The target was an ankyrin repeat protein from Tupanvirus, or possibly one domain of it: MEINRINKVIIDFSEIDNIINSDKDEANRFFLDLCRYGKNIKTIKYLVDAGIDPRQNDDQAFVNACLSGDFDVISYLVNHCGANVNAQNGKGIINVIGNLSKKSIKLLLENGAILSENIINEAIKNDDMASIEAFIEHGIDPYKIALIYWKYVSRFSCFDIEIMSFLIKNNVDLNQSLSLFLKK

The starting design was a 68-residue minibinder: MEINLNKKSRAVLKVLKERSEEKSSEGSSKKFKLDEEEQEIYDSIFDEEDIEDLSEEEIDSVRKLLDN

A model of the two together, with the target as the first chain:
């Protein structure tokens, strides 16, 4: 089944039934592709109801849905299908970063997504202010984010006034955060 | 917004900004469509009068710390 059919044509469920019954591997690939592109929540639900395993391959459907940034698909896989938000070493939350979907980041955090330094650094790298705000609202110390930011700026020579302004607005003292960063 | 920076912090920020400017001459860095508040913060941090008070020794010390 071609990607163009996903993007351009209303999907006929009788065609889906034929694929499920005749080529299970194709049905699985089609399901994973739908999750990757989003917008097809009814078809995604239909495929699960018809017996497609939404948790297959270490929650690949969830990891794919995070690329789309479609909150309804992500929420369905997490809340209804029980997807592990930390599957594939946290690839899902990495995939949501840069989609400017604070709602999706908050959903993953509420369902136990682990915030490693690498994930916070990815948000800094992508200038993803919505994700950084969600991290602080979830309880991450803004000074922790500041230290990761200073490490990033120092290593890659990419000073970013937008991120720094945001940290200042969240009560990060520049003298203190730089002192902590330069320790020794 | 007013930001009170000690000399060490000003030196660190000067060096980081300087290095970022050198790298951005290579292309591709997204820069400086600053809103009014961001511009005020930038201008407060990089006040030219305060930067002129920094000695070359202070700046070289910071370069060494950052090169670690």

The site ran from Trp150 to Lys184 of the target and was mostly helical, with a loop at Ser157, Cys158 and Phe159. Below, residues numbered 150 and above belong to the target, and all others to the binder. The binder's N-terminal loop lay along Ile168, Leu174 and Asn175, its first helix stretched from Leu182 past Trp150 to the target loop, and its second helix covered the face from Phe159 to Lys169. All structures and effects on binding described here were computed, not measured at the bench. Each round mutated the best design so far, called the reference, and was compared with it.

Round 1 changed Met1 to Arg, Val12 to Ala and Phe32 to Tyr, and brought a large predicted loss. The variant could not be placed reliably on the target. In the reference, Met1 rested on Ile168 and Val12, in the first helix, on Leu182, while Phe32 had no lasting contact. A charged residue and a shorter one may both have served those nonpolar partners poorly.

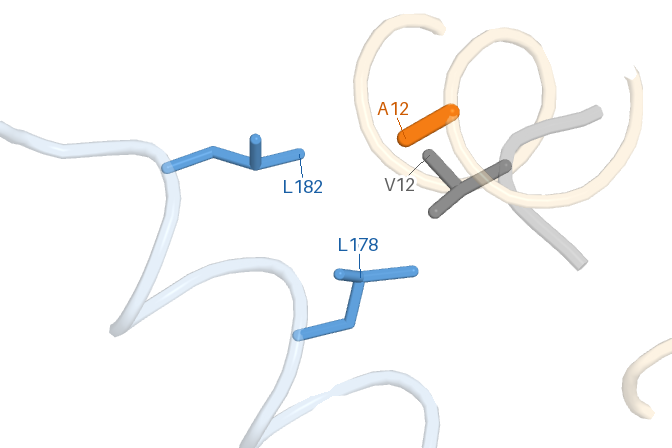
Val12 to Ala is shown near Leu178 and Leu182, with the old side chain in gray, the new one in orange and the target's residues in blue. Here and below, any dashes link polar atoms that lie close in one sampled model; some don't hold up in repeat predictions, and the text doesn't count them.

Round 2 combined Asn6 to Glu, Leu16 to Met and Ile41 to Met, and was predicted to bind far worse. No dependable complex emerged. Asn6 had formed a backbone hydrogen bond to Asn175, Leu16 had nestled against Trp150, Val153 and Ser154, and Ile41 had met Ser165. Flexible methionine may have filled these helical positions less snugly than the branched originals.

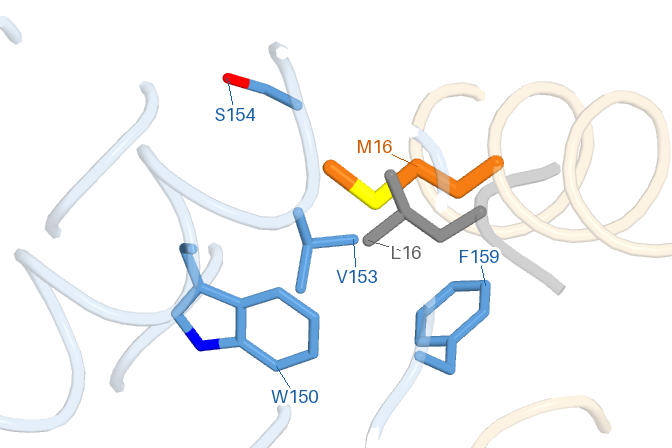
Leu16 to Met is shown with Trp150, Val153, Ser154 and Phe159.

In round 3, Leu5 to Met, Lys23 to Ile and Glu38 to Gln gave a large predicted loss. The binder's position became uncertain. Leu5 had leaned on Leu174, and Lys23 had touched Ser157 and hydrogen-bonded to the backbone of Phe156. Glutamine removed a negative charge close to Glu162, which might have been expected to help, but any benefit was hidden in this combination.

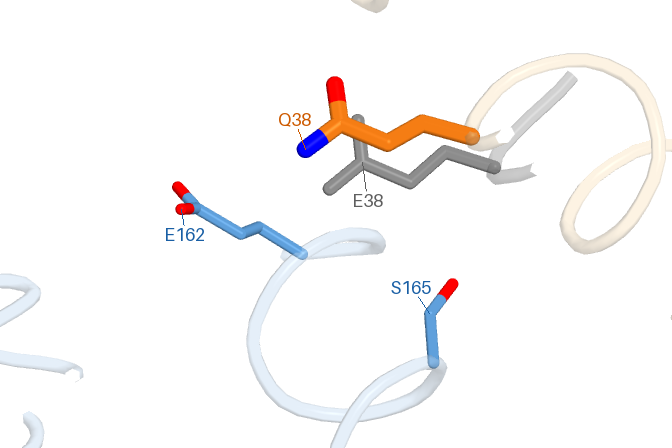
Glu38 to Gln is shown near Glu162 and Ser165, with the variant laid onto the reference pose.

Round 4 introduced Ile3 to Met, Phe32 to Tyr and Glu37 to Met, and the variant was predicted to bind much worse. It had no trustworthy placement. Ile3 had only grazed Ile168 and Leu174, and Phe32 was not a regular contact. Glu37, in the second helix, had formed a salt bridge with Lys169. Uncharged methionine could not supply that pairing, a plausible but unisolated cause.

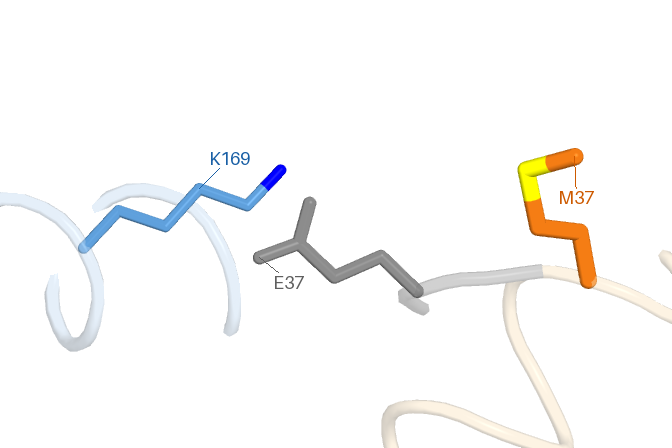
Glu37 to Met is shown beside Lys169, with the variant laid onto the reference pose.

A large predicted loss followed Leu16 to Ser, Ser20 to Gly and Ile45 to Thr in round 5. The binding mode was left unresolved. Small polar residues replaced hydrophobic ones at Leu16, beside Trp150, and at Ile45, beside Met164 and Leu174. Ser20 had hydrogen-bonded to the backbone of Ser157, Cys158 and Phe159. Glycine lacks the hydroxyl and tends to loosen helices, so any of the mutations could have contributed.

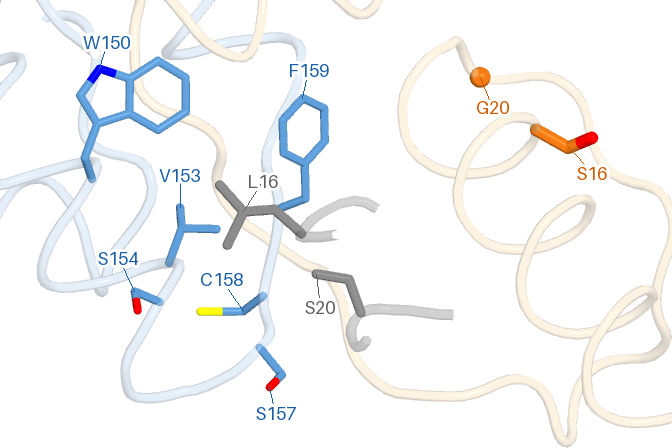
Ser20 to Gly and Leu16 to Ser are shown on the reference pose with Trp150, Val153, Ser154 and the Ser157 to Phe159 loop.

Round 6 made Met1 to Asn, Arg19 to Met and Glu38 to Asp, and was predicted to bind far worse. The complex could not be modelled with confidence. Met1 had covered Ile168, Arg19 had only brushed Ser157, and aspartate kept the negative charge at the position facing Glu162. These modest contacts did not readily explain so large a change.

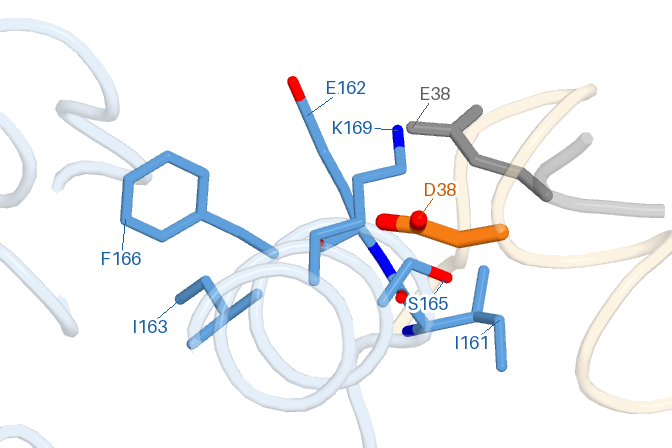
Glu38 to Asp is shown on the reference pose among target residues including Glu162, Ser165 and Lys169.

Round 7 tested Leu5 to Val, Asn6 to Leu and Ile41 to Asn, with a large predicted loss. No reliable arrangement was found. In the N-terminal loop, valine offered less reach toward Leu174, and leucine may have altered the backbone shape that let Asn6 bond to Asn175. Asparagine also put a polar, weakly helix-forming residue where Ile41 had met Ser165.

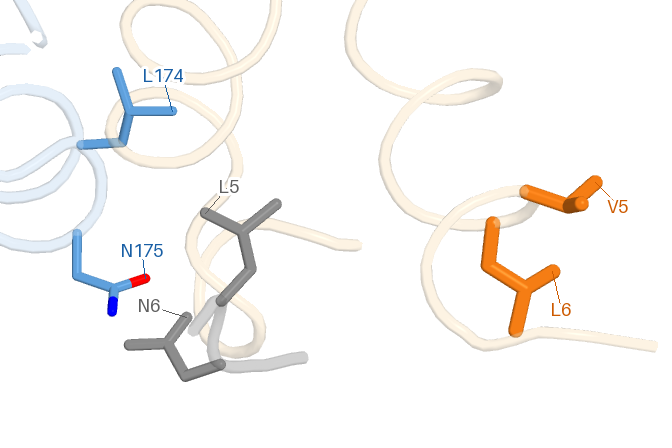
Leu5 to Val and Asn6 to Leu are shown on the reference pose beside Leu174 and Asn175.

With Ile3 to Ser, Ser20 to Ile and Tyr42 to Lys, the round 8 variant was predicted to bind much worse. Its placement was again doubtful. Ile3 had been marginal, but Ser20 had sat close against the target loop, where isoleucine would add bulk without a hydroxyl. Lysine replaced the aromatic ring that had lain against Ile161, probably a poor exchange beside a hydrophobic residue.

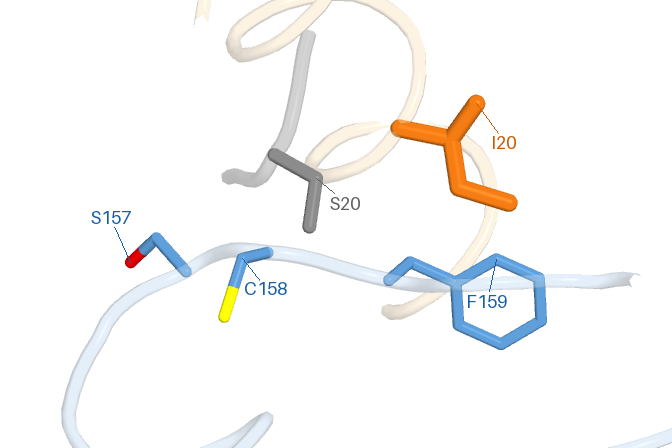
Ser20 to Ile is shown on the reference pose with Ser157, Cys158 and Phe159.

Round 9 changed Ser29 to Ile, Leu34 to Met and Asp50 to Glu, and yielded a predicted gain. Met34, in the loop before the second helix, lay against Ile161 as leucine had. Positions 29 and 50 had no persistent target contact before or after. The contacts therefore did not explain the gain, though a better fit of methionine or an effect on the binder's fold was possible. All three mutations were carried into the new reference.

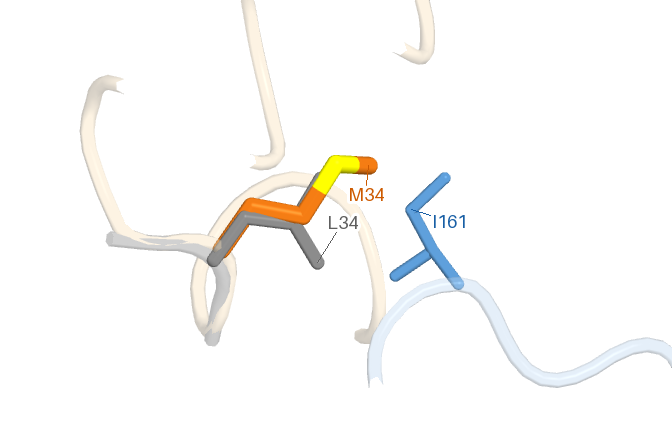
Leu34 to Met is shown beside Ile161.

In round 10, Glu2 to Lys, Lys23 to Ala and Ile45 to Val gave a design predicted to bind better. Position 2 stayed clear of the target. Ala23 gave up the hydrogen bond to Phe156 and only skimmed Ser157, while Val45 kept Met164 but no longer reached Leu174. Elsewhere, Val12 regained its contact with Leu182. The lost contacts were evidently dispensable here, and the smaller side chains may have let the helices settle better. This design became the reference.

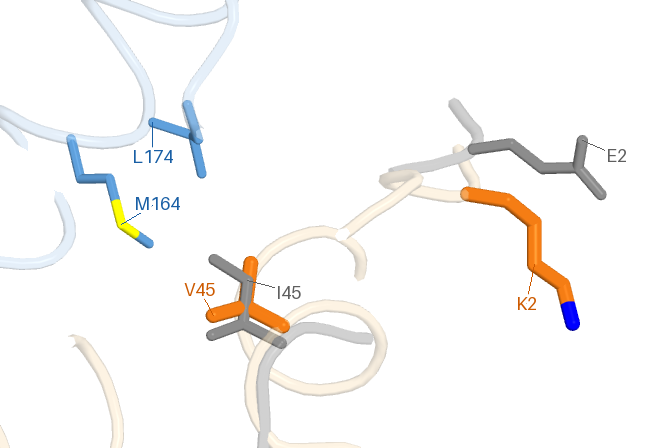
Ile45 to Val and Glu2 to Lys are shown with Met164 and Leu174.

Round 11 combined Lys17 to Leu, Ser20 to Ala and Tyr42 to Phe, and produced a large predicted loss. The binder had no well-defined position. Lys17 had made no regular target contact, and phenylalanine retained the ring that had met Ile161. Alanine removed the Ser20 hydroxyl facing the target loop, the most evident chemical loss at the interface, although an indirect effect of Leu17 could not be excluded.

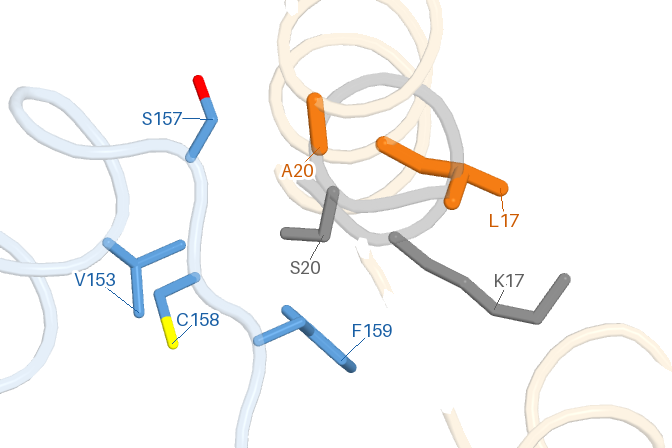
Ser20 to Ala and Lys17 to Leu are shown with Val153, Ser157, Cys158 and Phe159.

Asn4 to Glu, Tyr42 to Phe and Glu56 to Asp left predicted binding essentially unchanged in round 12. Glu4 preserved the hydrogen bond to Asn175, as suited a bond made through the backbone, and position 56 remained off the interface. Phe42 still lay against Ile161, suggesting that the tyrosine hydroxyl was unnecessary and that its removal alone had not caused the loss in round 11. The reference was retained.

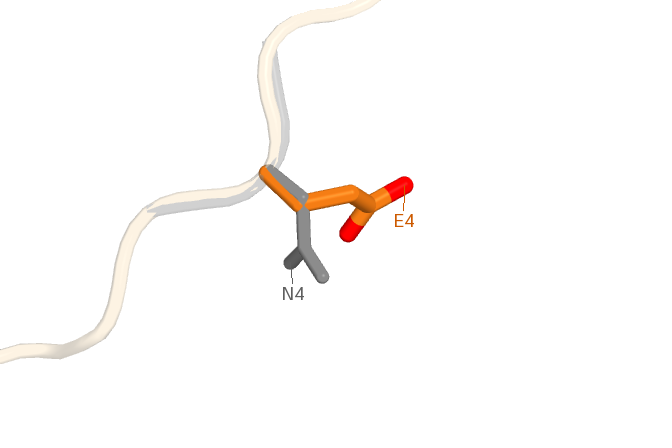
Asn4 to Glu is shown with no target residue close enough to be drawn.

Round 13 changed Met1, Arg19 and Ile41 all to Tyr, and was predicted to bind far worse. The binder shifted on the target. Tyr41 met Phe159, Ile161 and Met164, whereas Ile41 in the reference touched Ser165 and Ile168. Tyr1 moved from the edge of Ile168 onto Ile161, and Tyr19 lost the faint contact with Ser157. Ile3 picked up Ile161 and Met164, and Val12 picked up Leu178, but Leu5 left Leu174, Lys8 left Leu182 and Ser9 stopped resting on Asn175. The bulky rings probably did not fit the original arrangement.

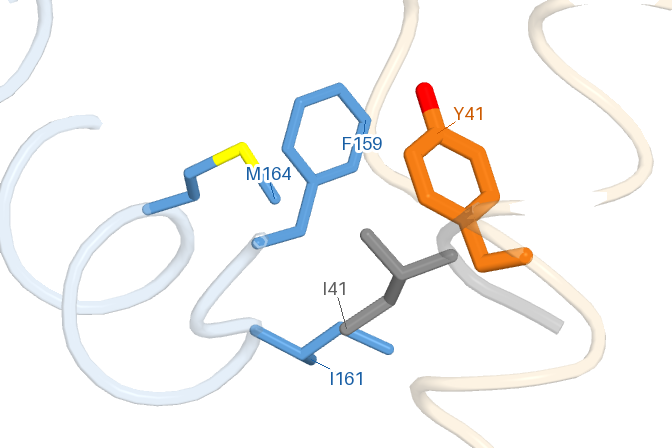
Ile41 to Tyr is shown with Phe159, Ile161 and Met164, with the old binder laid onto the new pose.

Round 14 brought a large predicted loss from Leu16 to Phe, Glu37 to Gln and Tyr42 to Asn. No credible complex was obtained. Phenylalanine may have crowded the space by Trp150, Val153 and Ser154, glutamine could not form a salt bridge with Lys169, and asparagine offered Ile161 little nonpolar surface. These effects could not be separated.

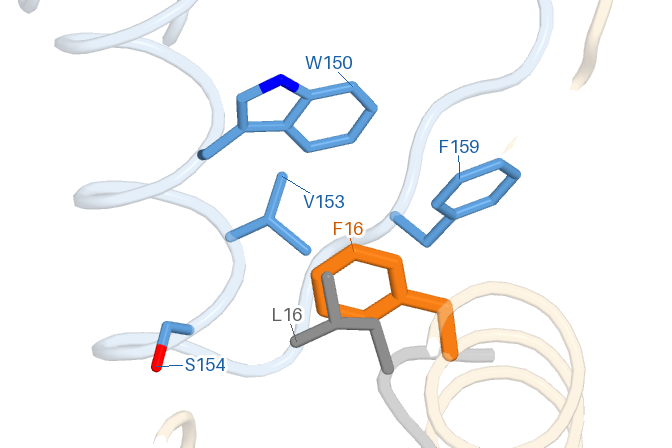
Leu16 to Phe is shown on the reference pose with Trp150, Val153, Ser154 and Phe159.

In round 15, Val12 to Thr, Ser24 to Asn and Ser28 to Ala made no appreciable difference to predicted binding. Thr12 kept the contact with Leu182, and the two loop positions stayed away from the target. Threonine has nearly the shape of valine, so size and branching seemed to matter more here than strict hydrophobicity. The mutations were not carried forward.

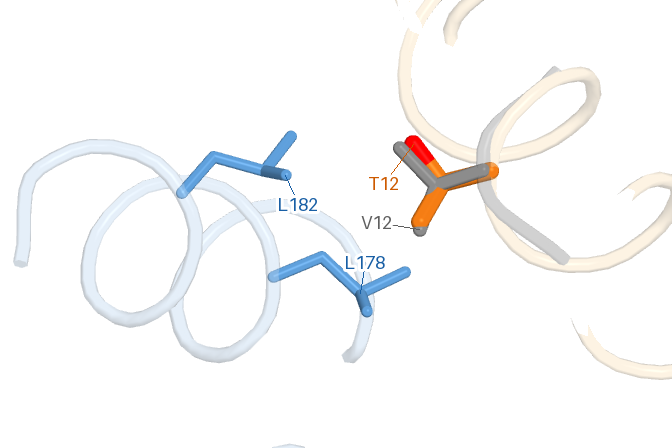
Val12 to Thr is shown near Leu178 and Leu182.

Round 16 made Asn4 to Asp, Leu5 to Phe and Ile41 to Val, and the variant was predicted to bind much worse. Val41 still touched Ser165 and Ile168, but the N-terminal contacts were reorganized. Asp4 lost the backbone hydrogen bond to Asn175, and Phe5 spread over both Leu174 and Asn175. Met1 gained Ile168, and Asn6 gained hydrogen bonds to Asn175 and Ser179. However, Ile3 left Ile168, Ser9 no longer rested on Asn175, and Leu16 drew away from Val153. The larger residue at position 5 may have displaced the loop and the adjoining helix.

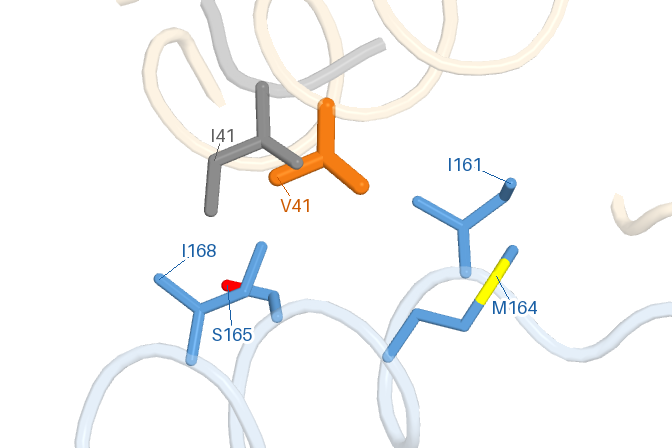
Ile41 to Val is shown with Ile161, Met164, Ser165 and Ile168.

Lys8 to Arg, Ser20 to Ala and Glu38 to Arg gave a predicted loss in round 17. Arg38 turned the like-charge pairing with Glu162 into a salt bridge, but brought its own positive charge near Lys169. Arg8 made only slight contact with Leu182, where lysine had lain closely. Ala20 lost the hydrogen bonds to the target loop and scarcely reached it, although Leu13 gained Phe159. The weakened first-helix contacts probably outweighed the new salt bridge. Because this complex remained defined, Ala20 alone was unlikely to account fully for round 11.

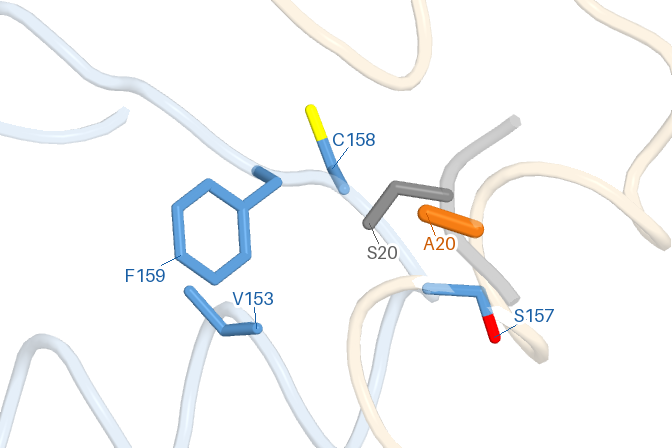
Ser20 to Ala is shown with Val153, Ser157, Cys158 and Phe159.

Round 18 introduced Glu38 to Pro, Ile41 to Met and Leu66 to Phe, with a large predicted loss. The binder could not be positioned with any certainty. Proline removed the charge near Glu162 but may have distorted the second helix. Methionine replaced the branched contact with Ser165 and Ile168, and phenylalanine enlarged the fourth-helix residue lying against Phe181.

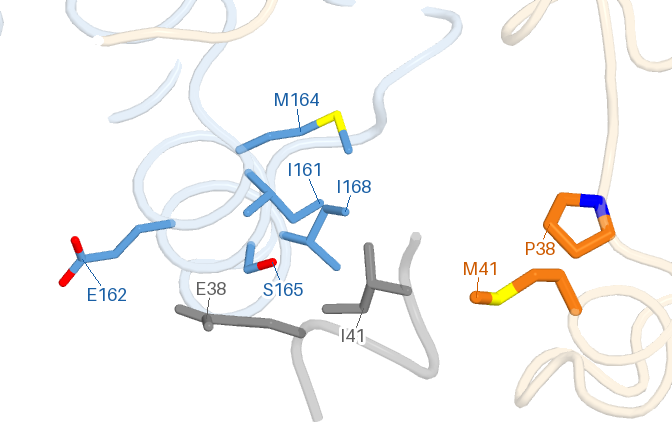
Ile41 to Met and Glu38 to Pro are shown on the reference pose with Ile161, Glu162, Met164, Ser165 and Ile168.

The best design overall came from round 10. It carried Glu2 to Lys, Lys23 to Ala, Ser29 to Ile, Leu34 to Met, Ile45 to Val and Asp50 to Glu, had a confidently modelled interface, and was predicted to bind better than the start: MKINLNKKSRAVLKVLKERSEEASSEGSIKKFKMDEEEQEIYDSVFDEEEIEDLSEEEIDSVRKLLDN

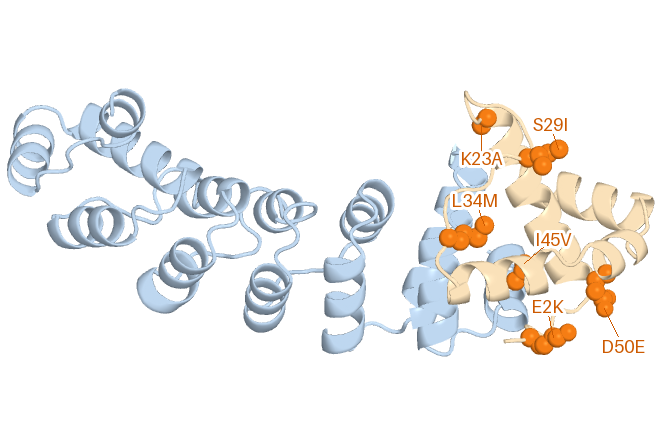
The whole final complex is shown with the target in pale blue, the binder in pale orange and the side chains that differ from the start as orange spheres.

Because mutations always came in groups, the preferences at single positions remained inferences. The predictions favored medium-sized aliphatic side chains on the target's nonpolar surface: Leu5 on Leu174, Leu13 on Trp150 and Leu178, Leu16 on Trp150 and Val153, Ile41 on Ser165 and Ile168, and Leu66 on Phe181. Valine or threonine suited position 12 beside Leu182, and valine sufficed at 45 beside Met164. Ile161 was well served by Met34 and an aromatic ring at 42, while Phe46, never varied, covered Phe159.

Among polar contacts, the predictions favored the small hydroxyl of Ser20 against the backbone of Ser157 to Phe159, a negative charge at 37 for Lys169, and an N-terminal segment that held Asn175 through Asn4, Asn6 and Ser9. The hydrogen bond from Lys23 was expendable. They disfavored combinations that put aromatic bulk at 5, 16 or 41, polar residues at 16, 41 or 42, or any tested replacement at Ser20. No variant that altered Glu38 was predicted to bind better, despite the like charge of Glu162, and new contacts did not help when established ones were lost along with them.